# Shaping an antibody against shikimate kinase

We begin with an antibody Fv that has no settled place on its target, the shikimate kinase of Alkalibacillus. Every structure and outcome we discuss comes from computational prediction, and none has been measured.

The starting design: VH: QVQLTESGPGLVAPSQSLSITCTVSGFSLKMISVHWVRQPPGKGLEWLVVIPSNGTKKYNSALKSRLSISKDNSKSQVFLKMNSLQTDDTAMYYCARIGGGGYWGQGTTLTVSS VL: DIELTQSPATLSVTPGDSVSLSCRASQSISRYLHWYQQKSHESPRLLIKYAKELESGIPSRFSGSGSGTDFTLSINSVETEDFGMYFCQQRLGWAITFGGGTKLEIK

The target: MTTIALIGFMGSGKTTIGQRLARSMEIPFVDTDDEIVNRVGMSVPEIFDHFGEQYFRSVESEILKSLSKKKCVVATGGGIIKLDTNRQMLRSDDFLTVWLDLTFDTVMKRIANDESRPLWNQDVEKRMSLFNSRQALYDDSSHFSVNVDGQPVEELIEEIKRYIYSYTMFGTKRQSDENR

Computed backbone of the complex, before any changes:
């Protein structure tokens, strides 16, 4: 089993679902933003302020690469799909990448007043433009997606596990032969 | 293995409407985006529409007034509906999963003729 | 909307020749340009994604280059199985545009 990567727009529940999924599967959980903070020694906004986005993305890529084939659940930042190299890794056999998909309406319900996200703190048209610009990138970067609109987290976890199992059966034809 | 299989009526008269079906197997339809693309005989590819997993549809703006897309996840089927057919709608029609690895159906031919 | 212009429309070559096919976008699409091969009576086959990333199982004689508006597909030492149609495709967002195609045919 490869590393399970969760991608999706802000408000999709990557950390909450990721922690619960990892616990249910009895494998480690990693958050890429937490790993970046730990490596650099400062918060994400401070990294952007002191070193800029290009530096942040370079560290993010290095951390994503280090998580290849680690048999863990990884919650990623919403912008991880901006770099070509990250998208290439997420689509490779080193990862099983799940897009936690939601509608713009659900994003607005969940984080409309969240001022802690700099790219989100703008008018509705710019928020929608940000959302729309990323949807195709999440689709291109994922092996499959799960709709998170209006579902209890417990049901989402079991649905994601079923899909991981189904994908593994189609991606590893001879896995059972190794046990003879 | 993900498979996409198109089926349709083959021959339809001008001005009528049609429905073409894409059946998806080997993977859950609710987990993927599905595109429709057509190719007139001897010509290039023209993108028609996508239905993403969340159902937020996007259409080719030139054809939007004549197209609709829907799906039935329980039957693993995507439906393309096209109204006001004309002879220049004659083409091979493909369904495809373009995100997540690039899978195409074999296509189904639609001929629009009197 | 974004238009893709492919040139030449037809390219006649002898097996063993090296060739380059052009795709030009009406506005910048960064590296969100993909190349497809389509042989007679077959569905399109993805060759190259994101301008230069070779798809698994595609021979190394295929390569891609470019960014922004100008993109090139190169075939080093054309083989008989390479004859057919080649399409570029952009996907900056959900809407997809295909180029008009280049026919690679035997001289």
């Amino acid at each position: 089993m490869t590393t399970i990567a969760l991608i999706g727009f802000m408000g999709s529940g990557k950390t909450t679902i990721g922690q619960r999924l990892a616990r249910s599967m009895e494998i480690p959980f990693v958050d890429t933003d937490d790993e970046i903070v730990n490596r650099v020694g400062m918060s994400v906004p401070e990294i952007f302020d002191h070193f800029g986005e290009q530096y942040f993305r370079s560290v993010e890529s290095e951390i994503l690469k280090s998580l290849s084939k680690k048999k863990c659940v990884v919650a990623t930042g919403g912008g991880i799909i901006k770099l070509d190299t990250n998208r290439q890794m997420l689509r490779s056999d080193d990862f099983l990448t799940v897009w936690l998909d939601l509608t713009f309406d659900t994003v607005m319900k969940r984080i409309a007043n969240d001022e802690s996200r700099p790219l989100w703190n703008q008018d509705v048209e710019k928020r929608m433009s940000l959302f729309n610009s990323r949807q195709a990138l999440y689709d291109d970067s994922s092996h499959f997606s799960v709709n998170v609109d209006g579902q209890p987290v417990e049901e989402l976890i079991e649905e994601i596990k079923r899909y991981i199992y189904s994908y593994t059966m189609f991606g590893t034809k001879r896995q059972s032969d190794e046990n003879r | 293995q993900v498979q996409l299989t198109e089926s349709g009526p083959g021959l339809v008269a001008p001005s009528q409407s049609l429905s073409i079906t894409c059946t998806v197997s080997g993977f859950s339809l609710k987990m993927i985006s599905v595109h429709w693309v057509r190719q007139p005989p001897g010509k290039g590819l023209e993108w028609l529409v996508v239905i993403p997993s969340n159902g937020t549809k996007k259409y080719n703006s030139a054809l939007k007034s004549r197209l609709s897309i829907s799906k039935d996840n329980s039957k693993s089927q995507v439906f393309l509906k096209m109204n006001s057919l004309q002879t220049d709608d004659t083409a091979m029609y493909y369904c495809a999963r373009i995100g997540g690895g690039g899978y195409w159906g074999q296509g189904t031919t639609l001929t629009v003729s009197s | 909307d974004i238009e893709l212009t492919q040139s030449p429309a037809t390219l006649s070559v002898t097996p063993g020749d090296s060739v380059s096919l052009s795709c030009r976008a009406s506005q910048s699409i960064s590296r969100y340009l993909h190349w497809y091969q389509q042989k007679s009576h077959e569905s399109p086959r993805l060759l190259i994604k994101y301008a230069k990333e070779l798809e698994s199982g595609i021979p190394s004689r295929f390569s891609g280059s470019g960014s922004g508006t100008d993109f090139t597909l190169s075939i080093n030492s054309v083989e008989t199985e390479d004859f057919g149609m080649y399409f570029c495709q952009q996907r900056l967002g959900w809407a997809i545009t295909f180029g008009g195609g280049t026919k690679l045919e035997i001289k």

HC and LC mark the antibody's heavy and light chains, and residues without either label belong to the target. Numbering runs sequentially along each chain. Each round makes replacements in the working design, our best so far, and is judged against it.

## Round 1: HC K30F

Should HC K30F be adopted, the target is predicted to be held more weakly. An aromatic ring replaces a positive charge in CDR-H1, but neither version docks reliably, so contacts cannot tell us why. We keep the lysine.

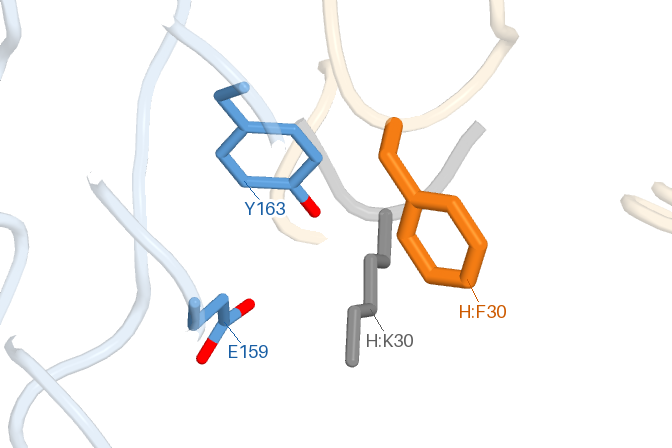
HC K30F near the target's Glu159 and Tyr163, with the old side chain gray, the new one orange and target residues blue, as in every close-up. In every panel, a dashed line is a polar contact in that particular model; a bond that most other predictions lack is treated as absent in the text.

## Round 2: HC S53L, HC R97E and LC Y50L

Together, HC S53L, HC R97E and LC Y50L are expected to weaken the complex. They remove a hydroxyl from CDR-H2, reverse a charge in CDR-H3 and take a ring from CDR-L2. The placement remains uncertain, leaving the loss unexplained, and we drop all three.

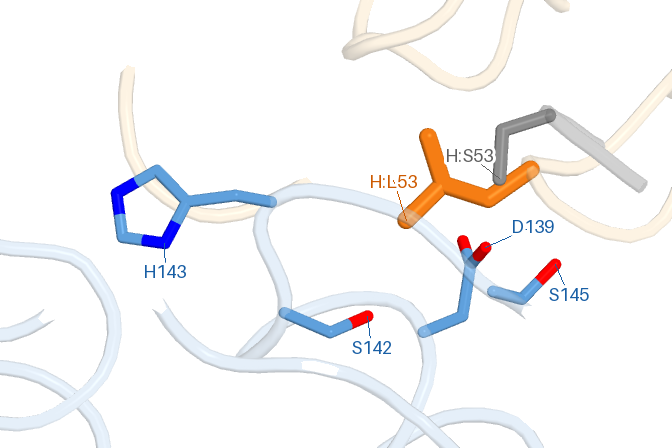
HC S53L with Asp139, Ser142, His143 and Ser145, the old binder laid onto the new pose.

## Round 3: HC G100V

For HC G100V, predicted affinity is greatly improved. The antibody now has a defined pose, with HC Val100 resting against Arg91. Valine may supply a nonpolar surface for the arginine's long stem while stiffening the glycine-rich CDR-H3. This becomes the working design.

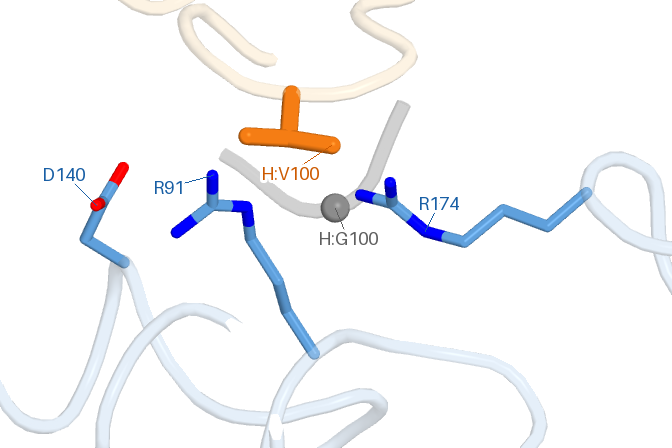
HC G100V with Arg91, Asp140 and Arg174, the old binder laid onto the new pose.

## Round 4: HC M31G, HC P52K and LC S30D

The modelled outcome of HC M31G, HC P52K and LC S30D is a gain in binding. In CDR-H1, HC Met31 lies against Phe144 and Tyr163. Glycine gives up that packing, but keeps the backbone-to-backbone hydrogen bond with Ser145, and its backbone now bonds to Tyr163. The other two positions, in CDR-H2 and CDR-L1, make no lasting contact before or after.

The pose also shifts. HC Arg97 reaches the backbone of Ser142, HC Val100 meets Ser141 and LC Tyr50 meets Arg87, while CDR-H2 lets go of Asp101 and LC Tyr32 loses its bond to Arg87. We cannot credit any single replacement, and all three go forward.

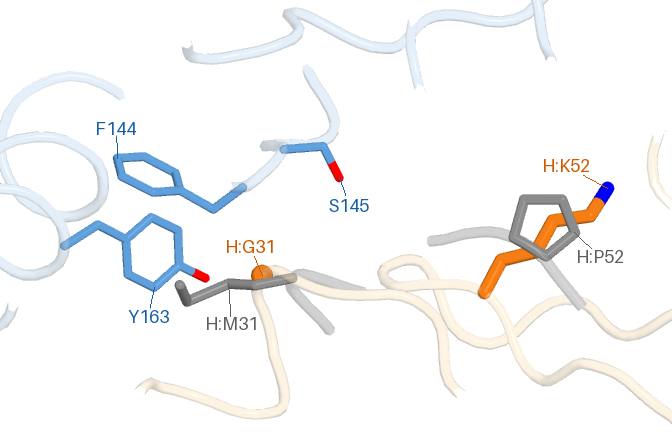
HC M31G and HC P52K with Phe144, Ser145 and Tyr163.

## Round 5: HC R97Q, LC E55R and LC R91K

With HC R97Q, LC E55R and LC R91K, we predict a looser hold. HC Arg97 hydrogen-bonds to the backbone of Ser142 and His143, whereas the shorter glutamine only grazes His143. In CDR-L3, lysine preserves the salt bridges of LC Arg91 to Asp139 and Asp140, but loses its packing on Ala136 and Asp139. LC position 55 makes no steady contact either way. Losing either arginine could matter, and we keep none of the set.

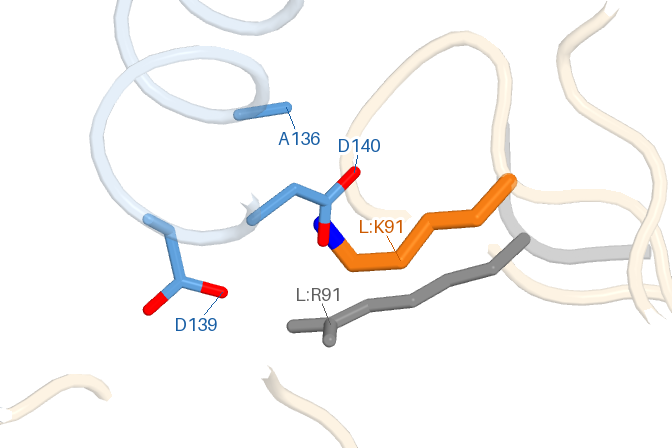
LC R91K with Ala136, Asp139 and Asp140.

## Round 6: LC L54V

LC L54V is expected to leave the complex about as strong as before. This CDR-L2 leucine only brushes Gln88, and valine makes no steady contact, so there seems little to lose. The working design stands.

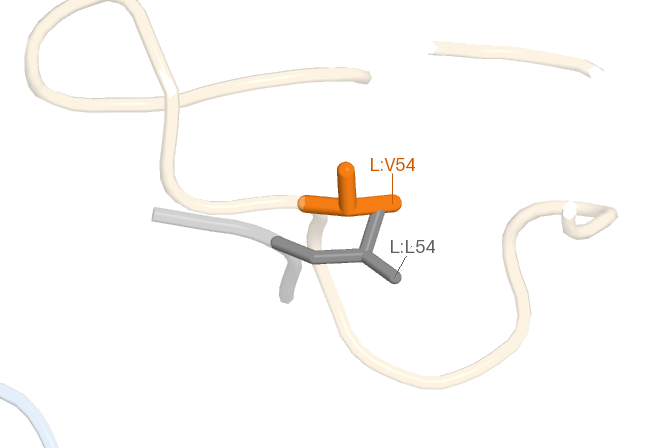
LC L54V, with no target residue close enough to draw.

## Round 7: LC E53D

Computed affinity for LC E53D is compromised. In CDR-L2, LC Glu53 forms salt bridges with Arg87 and Arg91 and lies against Gln88 and Asp84, despite sharing the latter's charge. Aspartate, one methylene shorter, merely skims Gln88. The charge is unchanged, so reach is probably what matters. Glutamate stays.

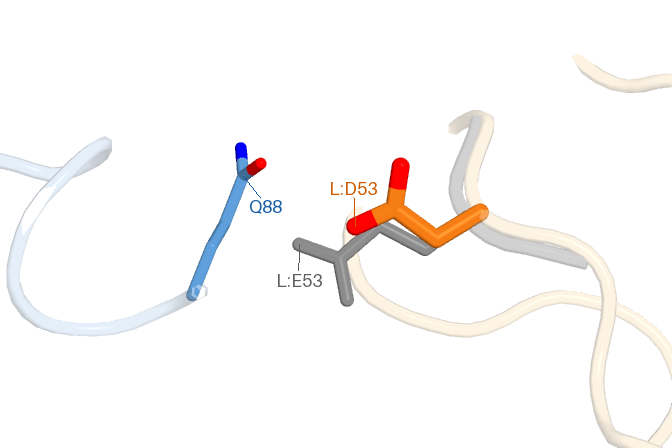
LC E53D with Gln88, the old binder laid onto the new pose.

## Round 8: LC R91T

The predicted outcome of LC R91T is a large loss of binding. Short, neutral threonine cannot reproduce the salt bridges to Asp139 and Asp140, and the antibody no longer settles into a reliable pose. That suggests LC Arg91 is an anchor, and we retain it.

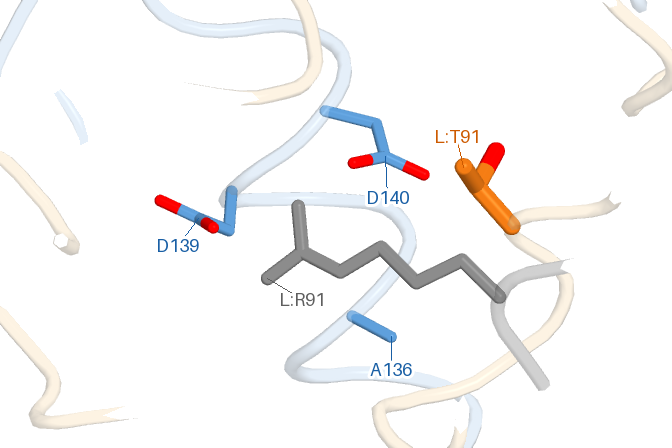
LC R91T with Ala136, Asp139 and Asp140.

## Round 9: HC S33N, LC L54I and LC E55A

Should we adopt HC S33N, LC L54I and LC E55A, the modelled hold becomes far weaker. In CDR-H1, asparagine keeps the serine's hydrogen bond to Asp139, and the two LC positions have little contact to lose. Their neighbor LC Glu53, however, parts from Asp84 and loses its salt bridge to Arg87. CDR-L2 may be disturbed, though the contacts do not fully explain so large a drop. We discard the set.

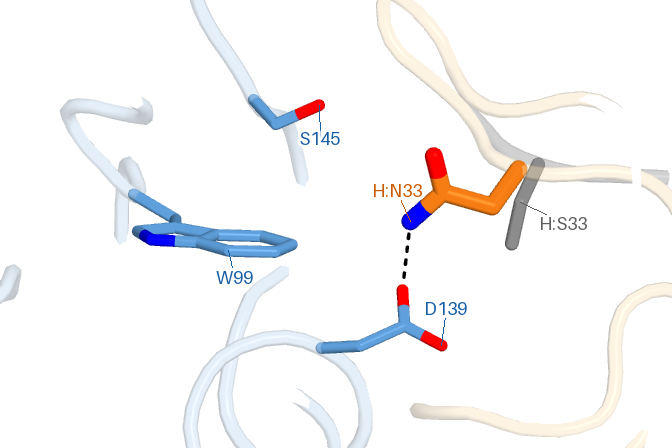
HC S33N with Trp99, Asp139 and Ser145.

## Round 10: HC S28P

Note that HC S28P is expected to strengthen the complex. Both serine and proline sit against Tyr163, but now HC Phe27 also packs on Tyr163 and Ser166, and the backbone of HC Gly31 gains a bond to Ser145. Proline may hold CDR-H1 in a shape that suits this surface. That apparently outweighs HC Arg97 releasing Ser142 and LC Tyr50 leaving Arg87 and Leu137. Proline joins the working design.

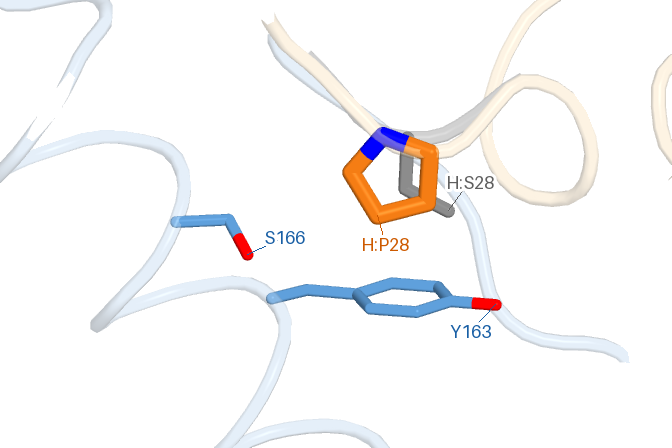
HC S28P with Tyr163 and Ser166.

## Round 11: HC K58Y

For HC K58Y, predicted affinity falls. Neither lysine nor tyrosine at this CDR-H2 position touches the target consistently, so the contacts offer no explanation. We keep the lysine.

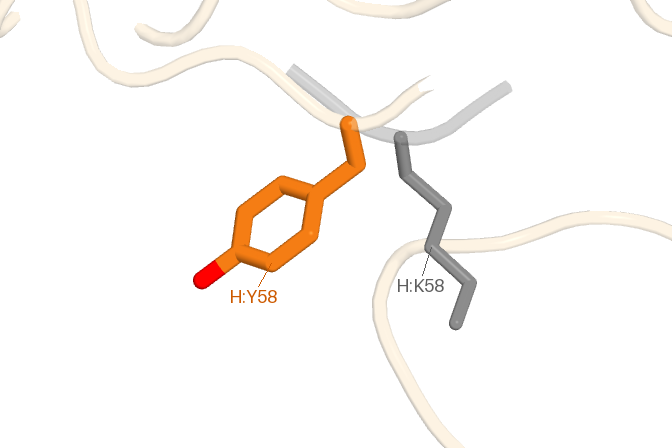
HC K58Y, with no target residue close enough to draw.

## Round 12: LC R91T

The computed outcome of LC R91T, now alongside HC Pro28, is again a large loss of binding. The salt bridges to Asp139 and Asp140 vanish, and threonine finds no steady partner. The altered CDR-H1 evidently cannot compensate, so arginine stays.

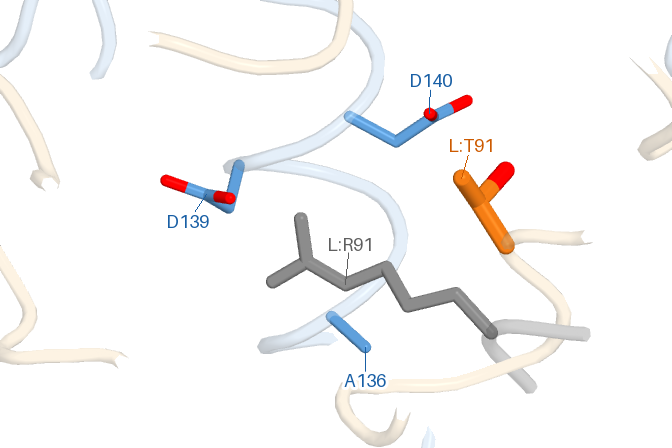
LC R91T with Ala136, Asp139 and Asp140.

## Round 13: LC W94Y

Should LC W94Y be adopted, we expect the target to be held less tightly. This CDR-L3 tryptophan covers Trp99, Gln135, Ala136 and Asp139. Tyrosine keeps the last three and adds a hydrogen bond to Asp139, but misses Trp99. The broader ring seems worth more than the new bond, and we keep it.

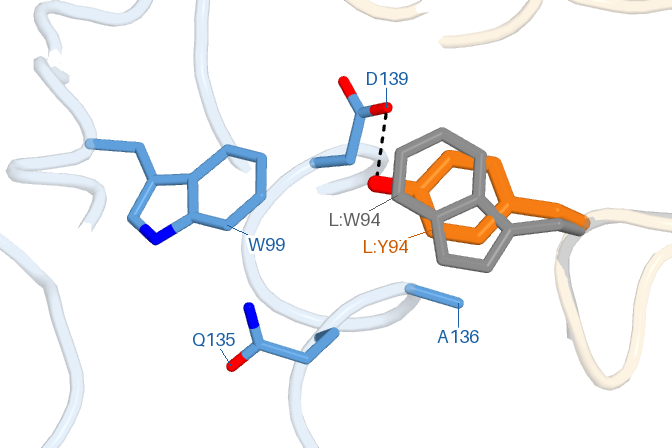
LC W94Y with Trp99, Gln135, Ala136 and Asp139.

## Round 14: HC S53T, LC R91T and LC G93V

HC S53T, LC R91T and LC G93V together are predicted to weaken the complex. HC Thr53 retains the serine's bond to Ser145 and adds packing along Ser145, Val146 and Asn147, while HC Lys52 engages Trp99, Asp101 and Gln135. But the salt bridges at LC position 91 disappear, and LC Trp94 leaves Trp99. LC Val93, like glycine, only brushes Ala136.

The drop is milder than with LC R91T alone, so the new CDR-H2 contacts may partly compensate. The working design is unchanged.

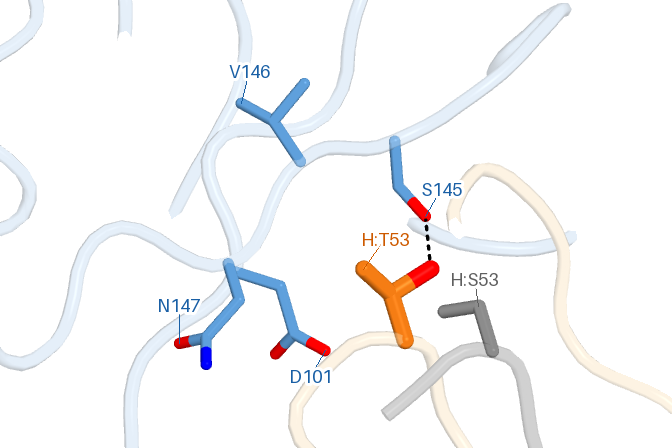
HC S53T with Asp101, Ser145, Val146 and Asn147.

## Round 15: HC R97L

Modelled affinity for HC R97L is reduced. Arginine hydrogen-bonds to the backbone of His143, while leucine has no side-chain donor and makes no lasting contact. Glutamine also lost that bond in round 5, which suggests a need for both length and a donor. Arginine stays.

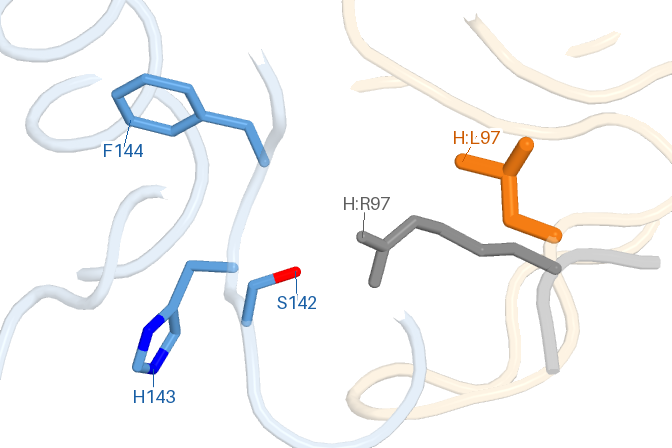
HC R97L with Ser142, His143 and Phe144.

## Round 16: HC I32F

The predicted outcome of HC I32F is a steep loss of binding. Isoleucine has only glancing contact with His143, yet with phenylalanine the pose becomes uncertain. The ring may crowd CDR-H1, though the contacts do not establish that. We keep isoleucine.

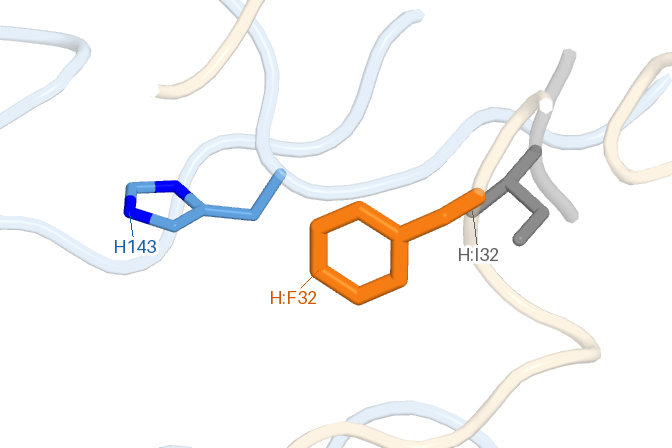
HC I32F with His143.

## What this target wants

Our best design is the one from round 10, carrying HC S28P, HC M31G, HC P52K, HC G100V and LC S30D. It has a confidently modelled interface and is predicted to bind far better than the start.

Its sequence: VH: QVQLTESGPGLVAPSQSLSITCTVSGFPLKGISVHWVRQPPGKGLEWLVVIKSNGTKKYNSALKSRLSISKDNSKSQVFLKMNSLQTDDTAMYYCARIGVGGYWGQGTTLTVSS VL: DIELTQSPATLSVTPGDSVSLSCRASQSIDRYLHWYQQKSHESPRLLIKYAKELESGIPSRFSGSGSGTDFTLSINSVETEDFGMYFCQQRLGWAITFGGGTKLEIK

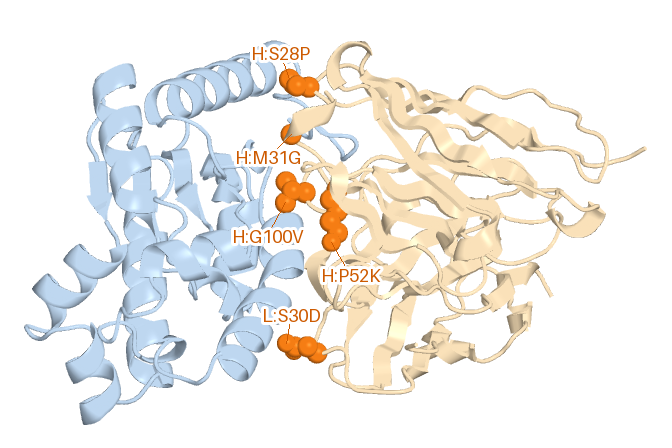
The final complex, with the target pale blue, the binder pale orange and side chains that differ from the start as orange spheres.

The predictions favor long, charged side chains facing the target's charged helices: LC Arg91 for Asp139 and Asp140, and LC Glu53 for Arg91. LC Arg31 pairs with Asp84 and HC Lys30 with Glu159. Aromatic rings fill in around these, with LC Trp94 reaching Trp99, LC Tyr32 on Arg87 and Leu137, and LC Tyr50 on Arg91 and Asp140.

In CDR-H3, they favor a compact nonpolar HC Val100 against Arg91 and Ser141 through His143, and a long donor, HC Arg97, for the His143 backbone. In CDR-H1, they favor HC Pro28 and HC Phe27 against Tyr163, with the backbone of HC Gly31 bonded to Ser145. Small polar residues complete the fit: HC Ser33 to Asp139, HC Ser53 to Ser145 and HC Asn54 to Asp101.

The predictions argue against shortening LC Glu53, shrinking LC Trp94, making HC Arg97 nonpolar and, most strongly, removing the charge of LC Arg91 or putting a bulky ring at HC position 32.